# Reading a nanobody interface with YcfA, substitution by substitution

The target is YcfA, a putative RNA binding protein of the HicA-like mRNA interferase family, from Actinomycetes.

Target sequence: MGSRWPSVNAPKMLRLLQKLGYVITRQNGSHRYLQAEGHGVIIFAFHDSATIAPHIVRKILIRDVGLTIDEAWEVLKHV

The binder is a 116-residue nanobody, with binding loops CDR1, CDR2 and CDR3.

Starting sequence: EVQLVESGGGLVQAGGSLGLSCSASGLTSGILYAGWYRQAPGKQREFVARIYLGGFEFYADTVKGRFTISRDNAKNTVYLQMNSLKPEDTAVYYCSSRVKRGKEYWGQGTLVTVSS

Co-folded model of the target and the binder:
């Protein structure tokens, strides 16, 4: 597997975050607020038609969720 | 503080089954996943299975189809059901849990011996 991060469409990324334990707790328009027990809130500000750029996919999984790079690659294979 | 305690290890015949459990205490926030690793004598510790908070399950290729990880949120317990056991599954099995920002906790291990 190469070192390039994939782009991910917004519905698939949302489903991935929910499989990691995040639930939608509030929604204002296209802004969905995702929360997991003991974790900070992720503001998911993407329309369902959007494709999330590779660097943003990386940021969400590493910085926001707190996965290691290997863990992020593991869960992305499911997408 | 944080304690992970494995149980269920023992001696089992090849082709047999064994269930492991891991009880967690002291974990209050930031849990990403729980899982199982194993270490055979003279070998490196290797990944066996992992279950994320939302139910994502991942398995090492060597155990896929034979082992099943699950969790009981009410009991704060993670299970590893091992079926179709082989002598090469003989190892000390360790429960682990990772919290946000790289903090990882480990149990003391439970020995599984699979005889031919």
């Amino acid at each position: 597997m190469g070192s390039r991060w994939p782009s991910v469409n917004a519905p698939k990324m949302l489903r991935l975050l929910q499989k990691l334990g995040y639930v939608i707790t509030r929604q204002n328009g296209s802004h969905r607020y995702l929360q997991a027990e003991g974790h900070g809130v992720i503001i998911f500000a993407f329309h369902d038609s959007a494709t999330i750029a590779p660097h943003i996919v990386r940021k969400i999984l590493i910085r926001d969720v707190g996965l290691t790079i290997d863990e992020a690659w593991e869960v992305l294979k499911h997408v | 503080e944080v304690q992970l305690v494995e149980s269920g290890g023992g001696l089992v015949q090849a082709g047999g089954s064994l269930g492991l459990s891991c009880s967690a205490s002291g974990l209050t926030s930031g849990i990403l996943y729980a899982g199982w690793y194993r270490q055979a004598p003279g070998k490196q510790r290797e990944f066996v299975a992992r279950i994320y908070l939302g139910g994502f399950e991942f398995y090492a290729d060597t155990v896929k189809g034979r082992f099943t990880i699950s969790r009981d949120n009410a009991k704060n317990t993670v299970y590893l059901q091992m079926n179709s056991l082989k002598p090469e599954d003989t190892a000390v099995y360790y429960c682990s849990s990772r919290v946000k920002r790289g903090k990882e906790y480990w149990g003391q291990g439970t020995l599984v011996t699979v005889s031919s």

The target site combines helical residues, including K19, L20, E71, E74, V75 and H78, with loop residues such as G21, H39, G66 and L67. Numbering runs sequentially along each chain and follows no antibody scheme.

Every structure and outcome here is computed, and none is measured. Each design is compared with the baseline, the best sequence up to that point, which begins as the starting nanobody.

## G54S and F56T

Problem: What happens with small hydroxyl side chains at these CDR2 positions?

Solution: The pair is expected to hurt badly. In the baseline, binder G54 makes a backbone hydrogen bond with target K19, and F56 rests against target L16, K19, V75 and H78. The new design cannot be placed reliably. Threonine may cover that largely nonpolar patch poorly, but either substitution could be responsible.

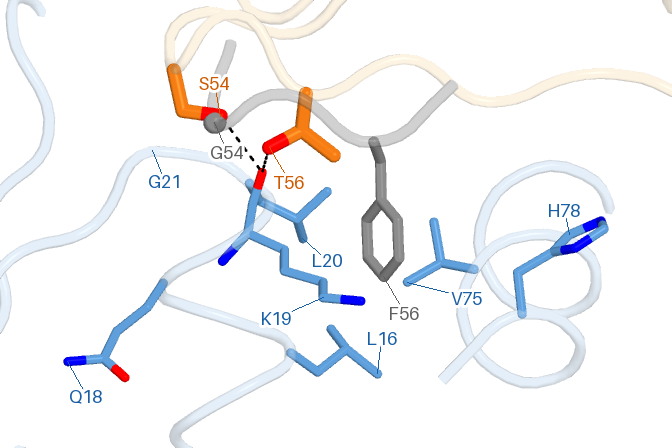
G54S and F56T near target K19, V75 and H78, with old side chains gray, new ones orange and target residues blue. These views use one predicted model apiece and draw its polar contacts as dashes; a bond that most other predictions lack is treated as absent in the text.

## Y33R and G55E

Problem: How do an arginine in CDR1 and a glutamate in CDR2 fare?

Solution: The calculation is indifferent, so the baseline stays. Binder R33 replaces tyrosine's hydrogen bond to target E71 with a salt bridge. E55 gains a backbone hydrogen bond with target K19 while binder G54 loses its own, which looks like an even trade.

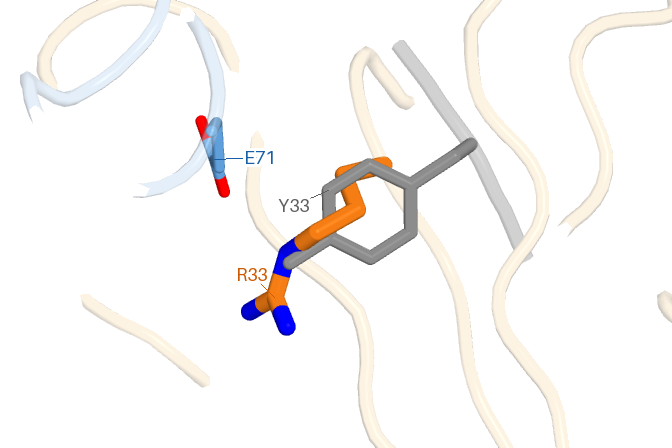
Y33R beside target E71.

## R98Y and K100L

Problem: What if two positive CDR3 residues become uncharged?

Solution: This design is strongly disfavored by the calculation, and no dependable complex emerges. Baseline R98 forms a salt bridge with target E71 and a hydrogen bond to the target's G66 backbone, while K100 touches target H39. Tyrosine cannot make that salt bridge, a plausible cause, though the leucine may contribute.

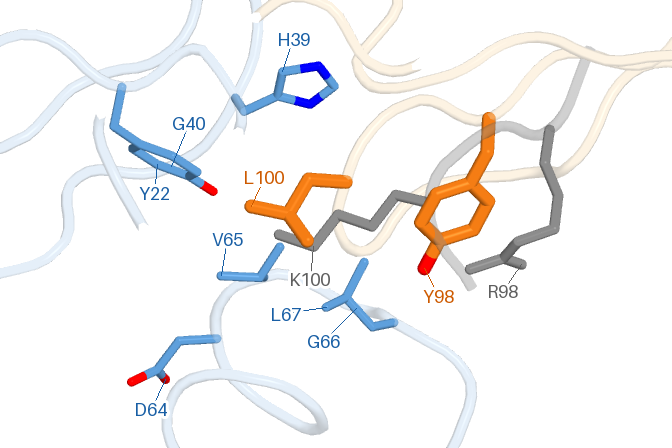
R98Y and K100L near target H39, G66 and L67.

## L53R and F56L

Problem: What comes of adding a charge to CDR2 and removing a ring?

Solution: The pair is expected to help and becomes the baseline. Binder R53 keeps leucine's contact with target G21 and adds a salt bridge to target E37. L56 no longer reaches target L16, but still covers K19, V75 and H78 and hydrogen-bonds to K19 backbone to backbone. CDR1 loses hydrogen bonds to target G38 and H39. The added charge pairing may outweigh those losses, but neither substitution is tested alone.

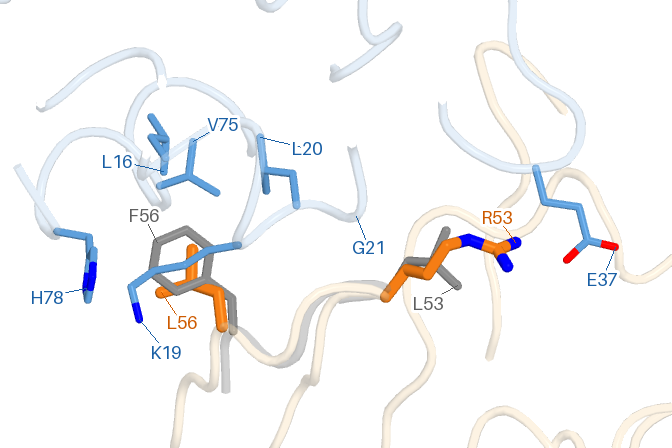
L53R and F56L among target K19, G21, E37, V75 and H78.

## E57P and K100P

Problem: What does a proline in both CDR2 and CDR3 do?

Solution: The calculation favors this design, and both prolines carry forward. Binder position 57 has no lasting target contact before or after. P100 keeps lysine's contacts with target H39 and G66, but gives up V65 and a hydrogen bond to the D64 backbone. Binder L56 also loses its bond to target K19. Contacts do not explain the gain, though proline may usefully stiffen the loops.

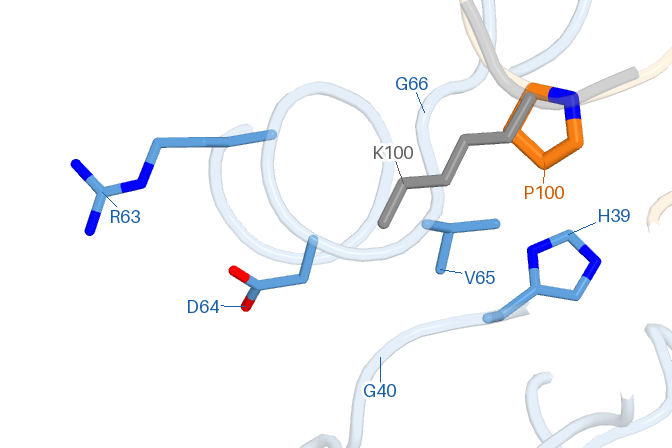
K100P near target H39, D64, V65 and G66.

## R101H

Problem: Can histidine stand in for this CDR3 arginine?

Solution: Little change is expected, and the baseline keeps R101. Like arginine, binder H101 hydrogen-bonds to the backbone of target R63 and G66. These bonds need no charged partner, which may be why histidine serves.

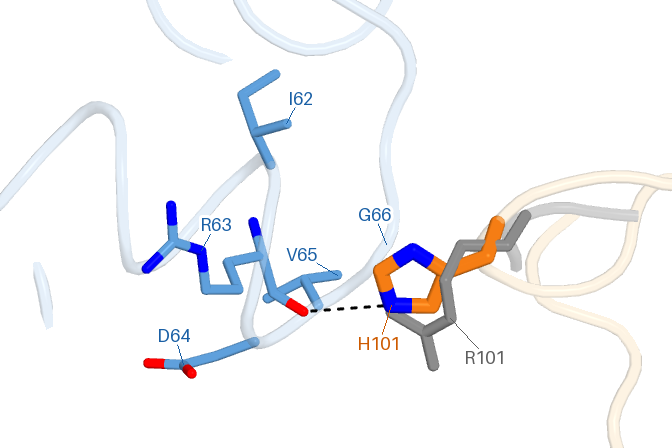
R101H alongside target R63 and G66.

## G54E and F58K

Problem: How does CDR2 respond to a pair of opposite charges?

Solution: A large loss is predicted. Binder E54 keeps the backbone bond with target K19 and leans against that residue. Where F58 lay across target E74 and V75, K58 loses V75 and sits near the positive target K77. Charge repulsion may contribute, as may losing the glycine.

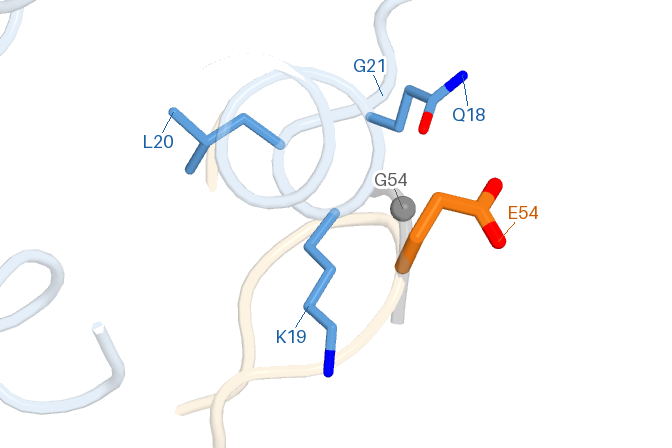
G54E near target K19, L20 and G21.

## Y52W and R98P

Problem: What follows from a larger ring in CDR2 and another proline in CDR3?

Solution: Together they are expected to hurt severely, leaving no trustworthy binding arrangement. Baseline Y52 touches target L20 and V75 and hydrogen-bonds to E74. Proline cannot reproduce binder R98's links to target E71 and G66, so position 98 is again a suspect, although tryptophan may share the blame.

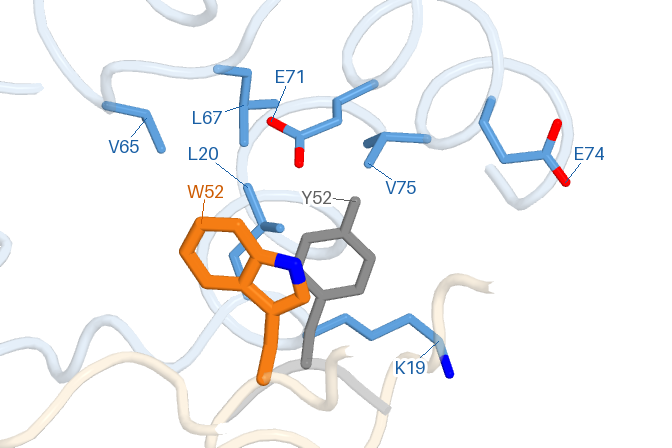
Y52W among target L20, E74 and V75.

## R98T and R101N

Problem: What if both of these CDR3 arginines become short and polar?

Solution: The calculation heavily disfavors the pair. Neither binder T98 nor N101 stays in touch with the target, so their predecessors' bonds to target E71, G66 and R63 disappear. The new side chains may simply be too short, and threonine also lacks a charge to pair with E71.

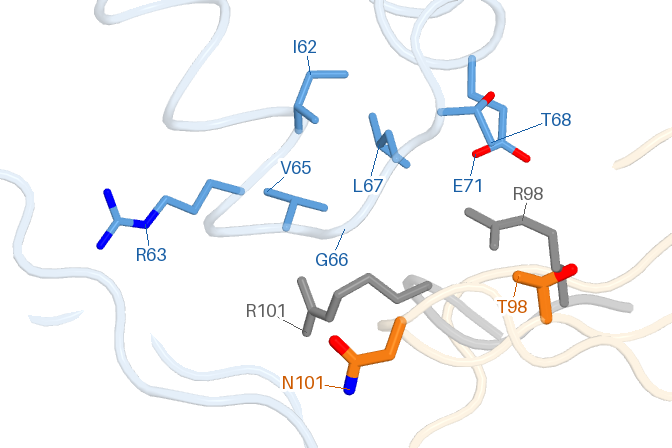
R98T and R101N near target R63, G66 and E71.

## S29Y and Y33N

Problem: Does it matter if CDR1 gains one tyrosine and loses another?

Solution: The predicted result is about level, and neither substitution is kept. Binder S29 touches target E37, whereas Y29 only grazes G38. N33 preserves the hydrogen bond to target E71 without the ring's close contact, suggesting that the ring is dispensable.

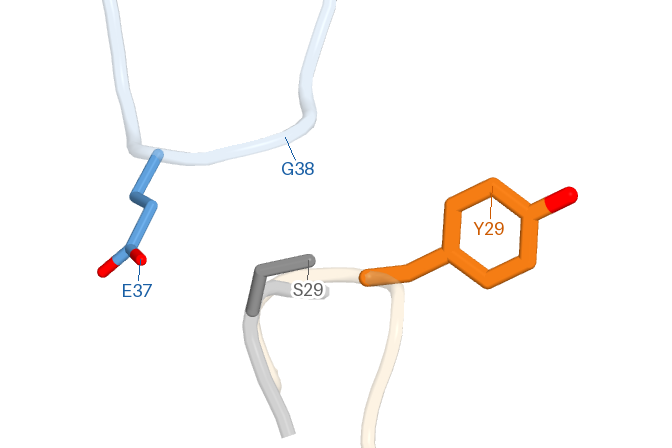
S29Y beside target E37 and G38.

## I31D and Y52W

Problem: How does an aspartate in CDR1 combine with tryptophan in CDR2?

Solution: This design is expected to hurt. Binder position 31 only brushes target H39 either way. W52 keeps tyrosine's contacts and adds target L67 and E71, but binder R101 loses its backbone bond with target G66. The larger ring may shift the fit, or the new charge may be unwelcome. More contact does not guarantee a better prediction.

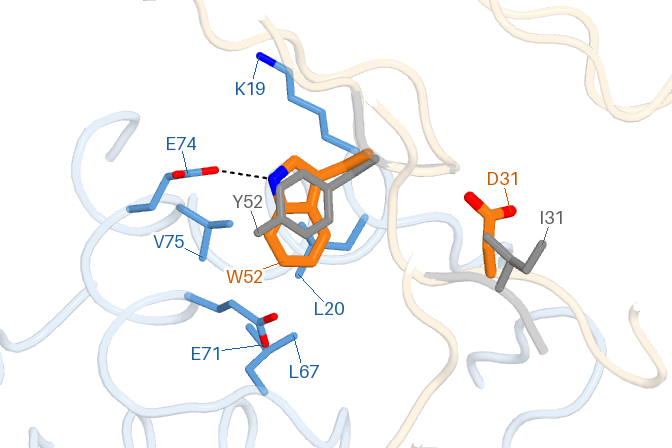
The I31D and Y52W design near target L20, L67, E71, E74 and V75.

## G54Y

Problem: What does a tyrosine alone do at this CDR2 position?

Solution: It is sharply disfavored by the calculation. Binder Y54 loses glycine's backbone bond with target K19 and settles against target G21, which binder R53 no longer touches. This isolates position 54 as sensitive. The loop may need glycine's small size or unusual backbone angles, which would also fit the serine and glutamate results.

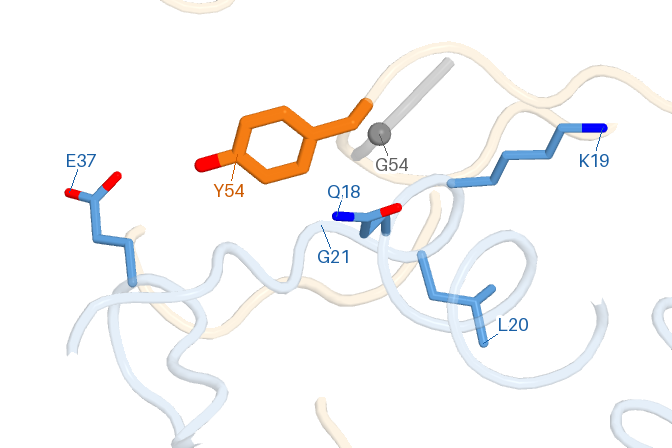
G54Y near target K19, L20 and G21.

## L32F and F58Y

Problem: What about modestly larger side chains in CDR1 and CDR2?

Solution: The pair is expected to hurt substantially. Binder position 32 moves from target L67 to H39. Y58 gains a hydrogen bond to target K77 but loses V75, and binder R98 loses its bond to target G66. Poorer nonpolar fit could be the reason, though the two effects cannot be separated.

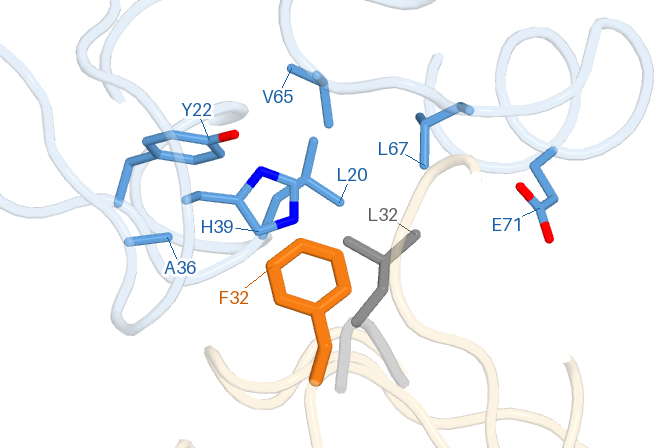
L32F near target H39, V65 and L67.

## Y33W and R98K

Problem: How do an aromatic swap in CDR1 and a basic swap in CDR3 fare?

Solution: The calculation sees no real difference, so the baseline holds. Binder W33 still hydrogen-bonds to target E71. K98 loses the bond to target G66 but retains the E71 salt bridge. Set beside the tyrosine, proline and threonine designs, this suggests that position 98 mainly needs a long, positive side chain.

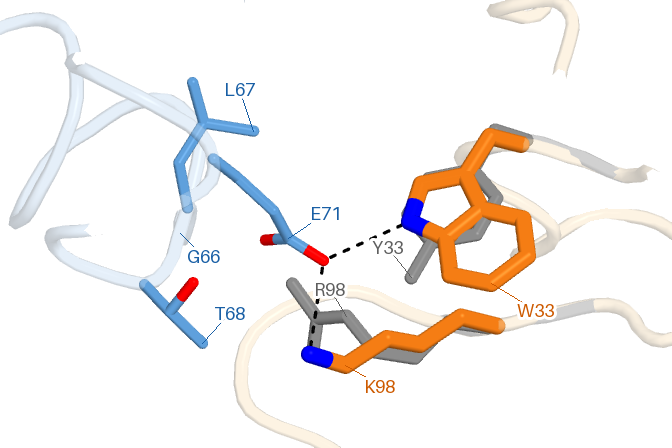
Y33W and R98K around target G66 and E71.

## G30N

Problem: Can this CDR1 glycine take a side chain?

Solution: The substitution is expected to be neutral and is not adopted. Binder position 30 hydrogen-bonds to target H39 through its backbone before and after, so the added side chain probably matters little.

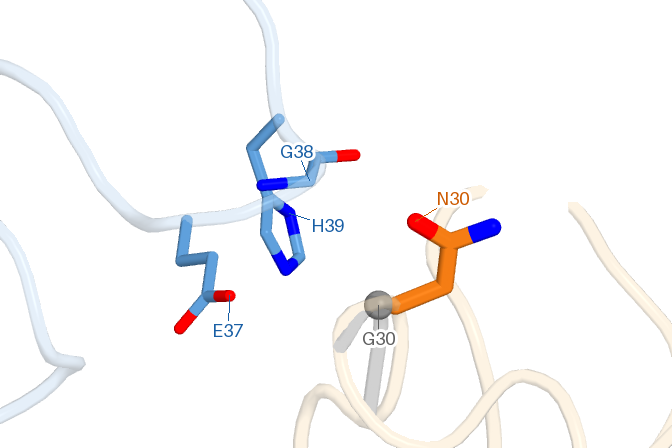
G30N near target E37, G38 and H39.

## Y33V

Problem: What does a small, branched, nonpolar residue do here in CDR1?

Solution: Valine is favored by the calculation and joins the baseline. Binder V33 gives up the hydrogen bond to target E71 and hardly reaches it, and G30 loses its bond to target H39. Meanwhile, binder L32 gains target V65 and G66, and Y52 gains target L67. Valine may let its neighbors settle closer. Size alone is an incomplete explanation, since the asparagine design showed no gain and the arginine design made similar contacts without improving.

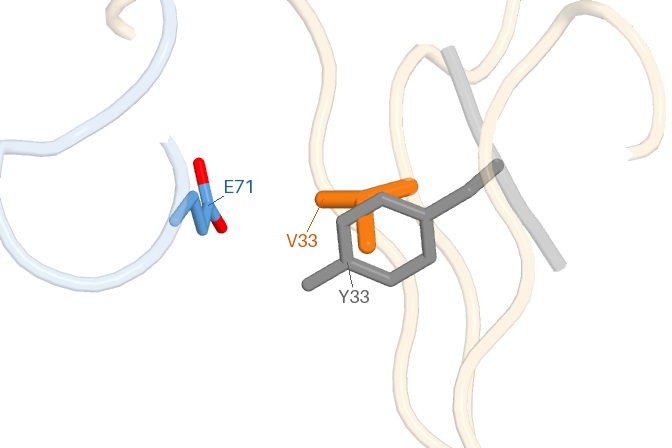
Y33V beside target E71.

## G30A and G54L

Problem: What if glycines in CDR1 and CDR2 both become nonpolar residues with side chains?

Solution: The calculation disfavors this by a wide margin. Binder position 30 remains at the fringe, near target H39. G54 lightly touches target K19, L20 and G21, but L54 drifts out of contact, and binder L56 loses K19 too. Given the other results at both positions, G54L is the likelier cause.

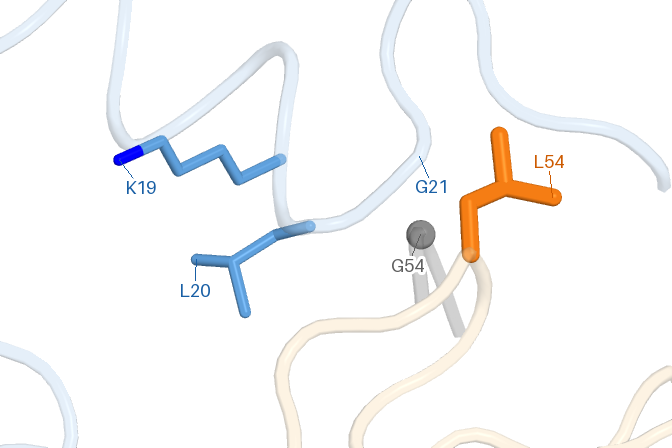
G54L near target K19, L20 and G21.

## F58N and V99K

Problem: How do asparagine in CDR2 and lysine in CDR3 affect the design?

Solution: They are expected to make little difference, and the baseline stands. Binder N58 loses target V75 but hydrogen-bonds to E74, which may compensate, and R53 gains a hydrogen bond to target Y22. Binder position 99 stays clear of the target. Losing V75 from position 58 therefore seems insufficient to explain the lysine and tyrosine results.

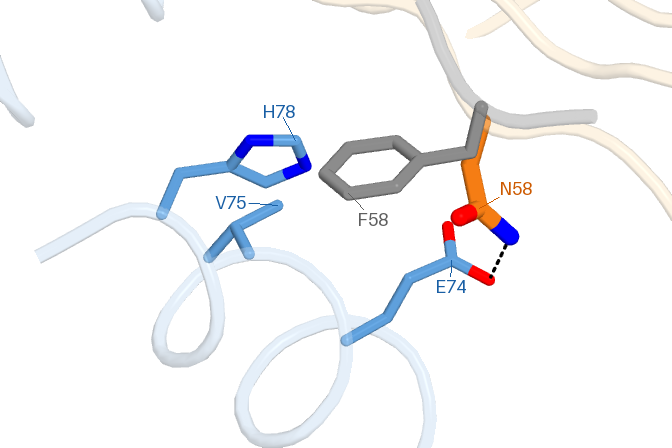
F58N near target E74, V75 and H78.

## The resulting nanobody

The best design carries Y33V, L53R, F56L, E57P and K100P. The calculation favors it greatly over the start and models its interface with confidence.

Final sequence: EVQLVESGGGLVQAGGSLGLSCSASGLTSGILVAGWYRQAPGKQREFVARIYRGGLPFYADTVKGRFTISRDNAKNTVYLQMNSLKPEDTAVYYCSSRVPRGKEYWGQGTLVTVSS

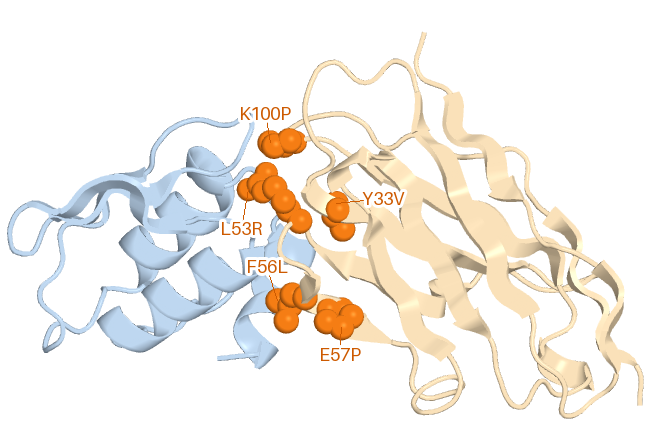
The final complex, with the target pale blue, the binder pale orange and side chains that differ from the start as orange spheres.

## What this target wants from a binder

The predictions favor nonpolar cover over the target's helices and neighboring loop. Binder L32 meets target V65, G66 and L67, while Y52 spans L20, L67, E71 and V75 and hydrogen-bonds to E74. Binder L56 covers target K19, V75 and H78. Position 58 faces target E74, with phenylalanine retained and asparagine tolerated.

They also favor positive partners for the target's glutamates: binder R50, never varied, for E74, and arginine or lysine at 98 for E71. Binder R101 holds the target backbone at R63 and G66, as histidine also can. In the final model, binder R53 hydrogen-bonds to target H39 and the L20 backbone rather than pairing with E37. Valine is preferred at binder position 33, and the prolines at 57 and 100 are favored as a pair.

Above all, the predictions argue against replacing binder G54 or removing the positive charge at 98. Tryptophan at 52, phenylalanine at 32, threonine at 56, and lysine or tyrosine at 58 also warrant caution, though each appears only alongside another substitution.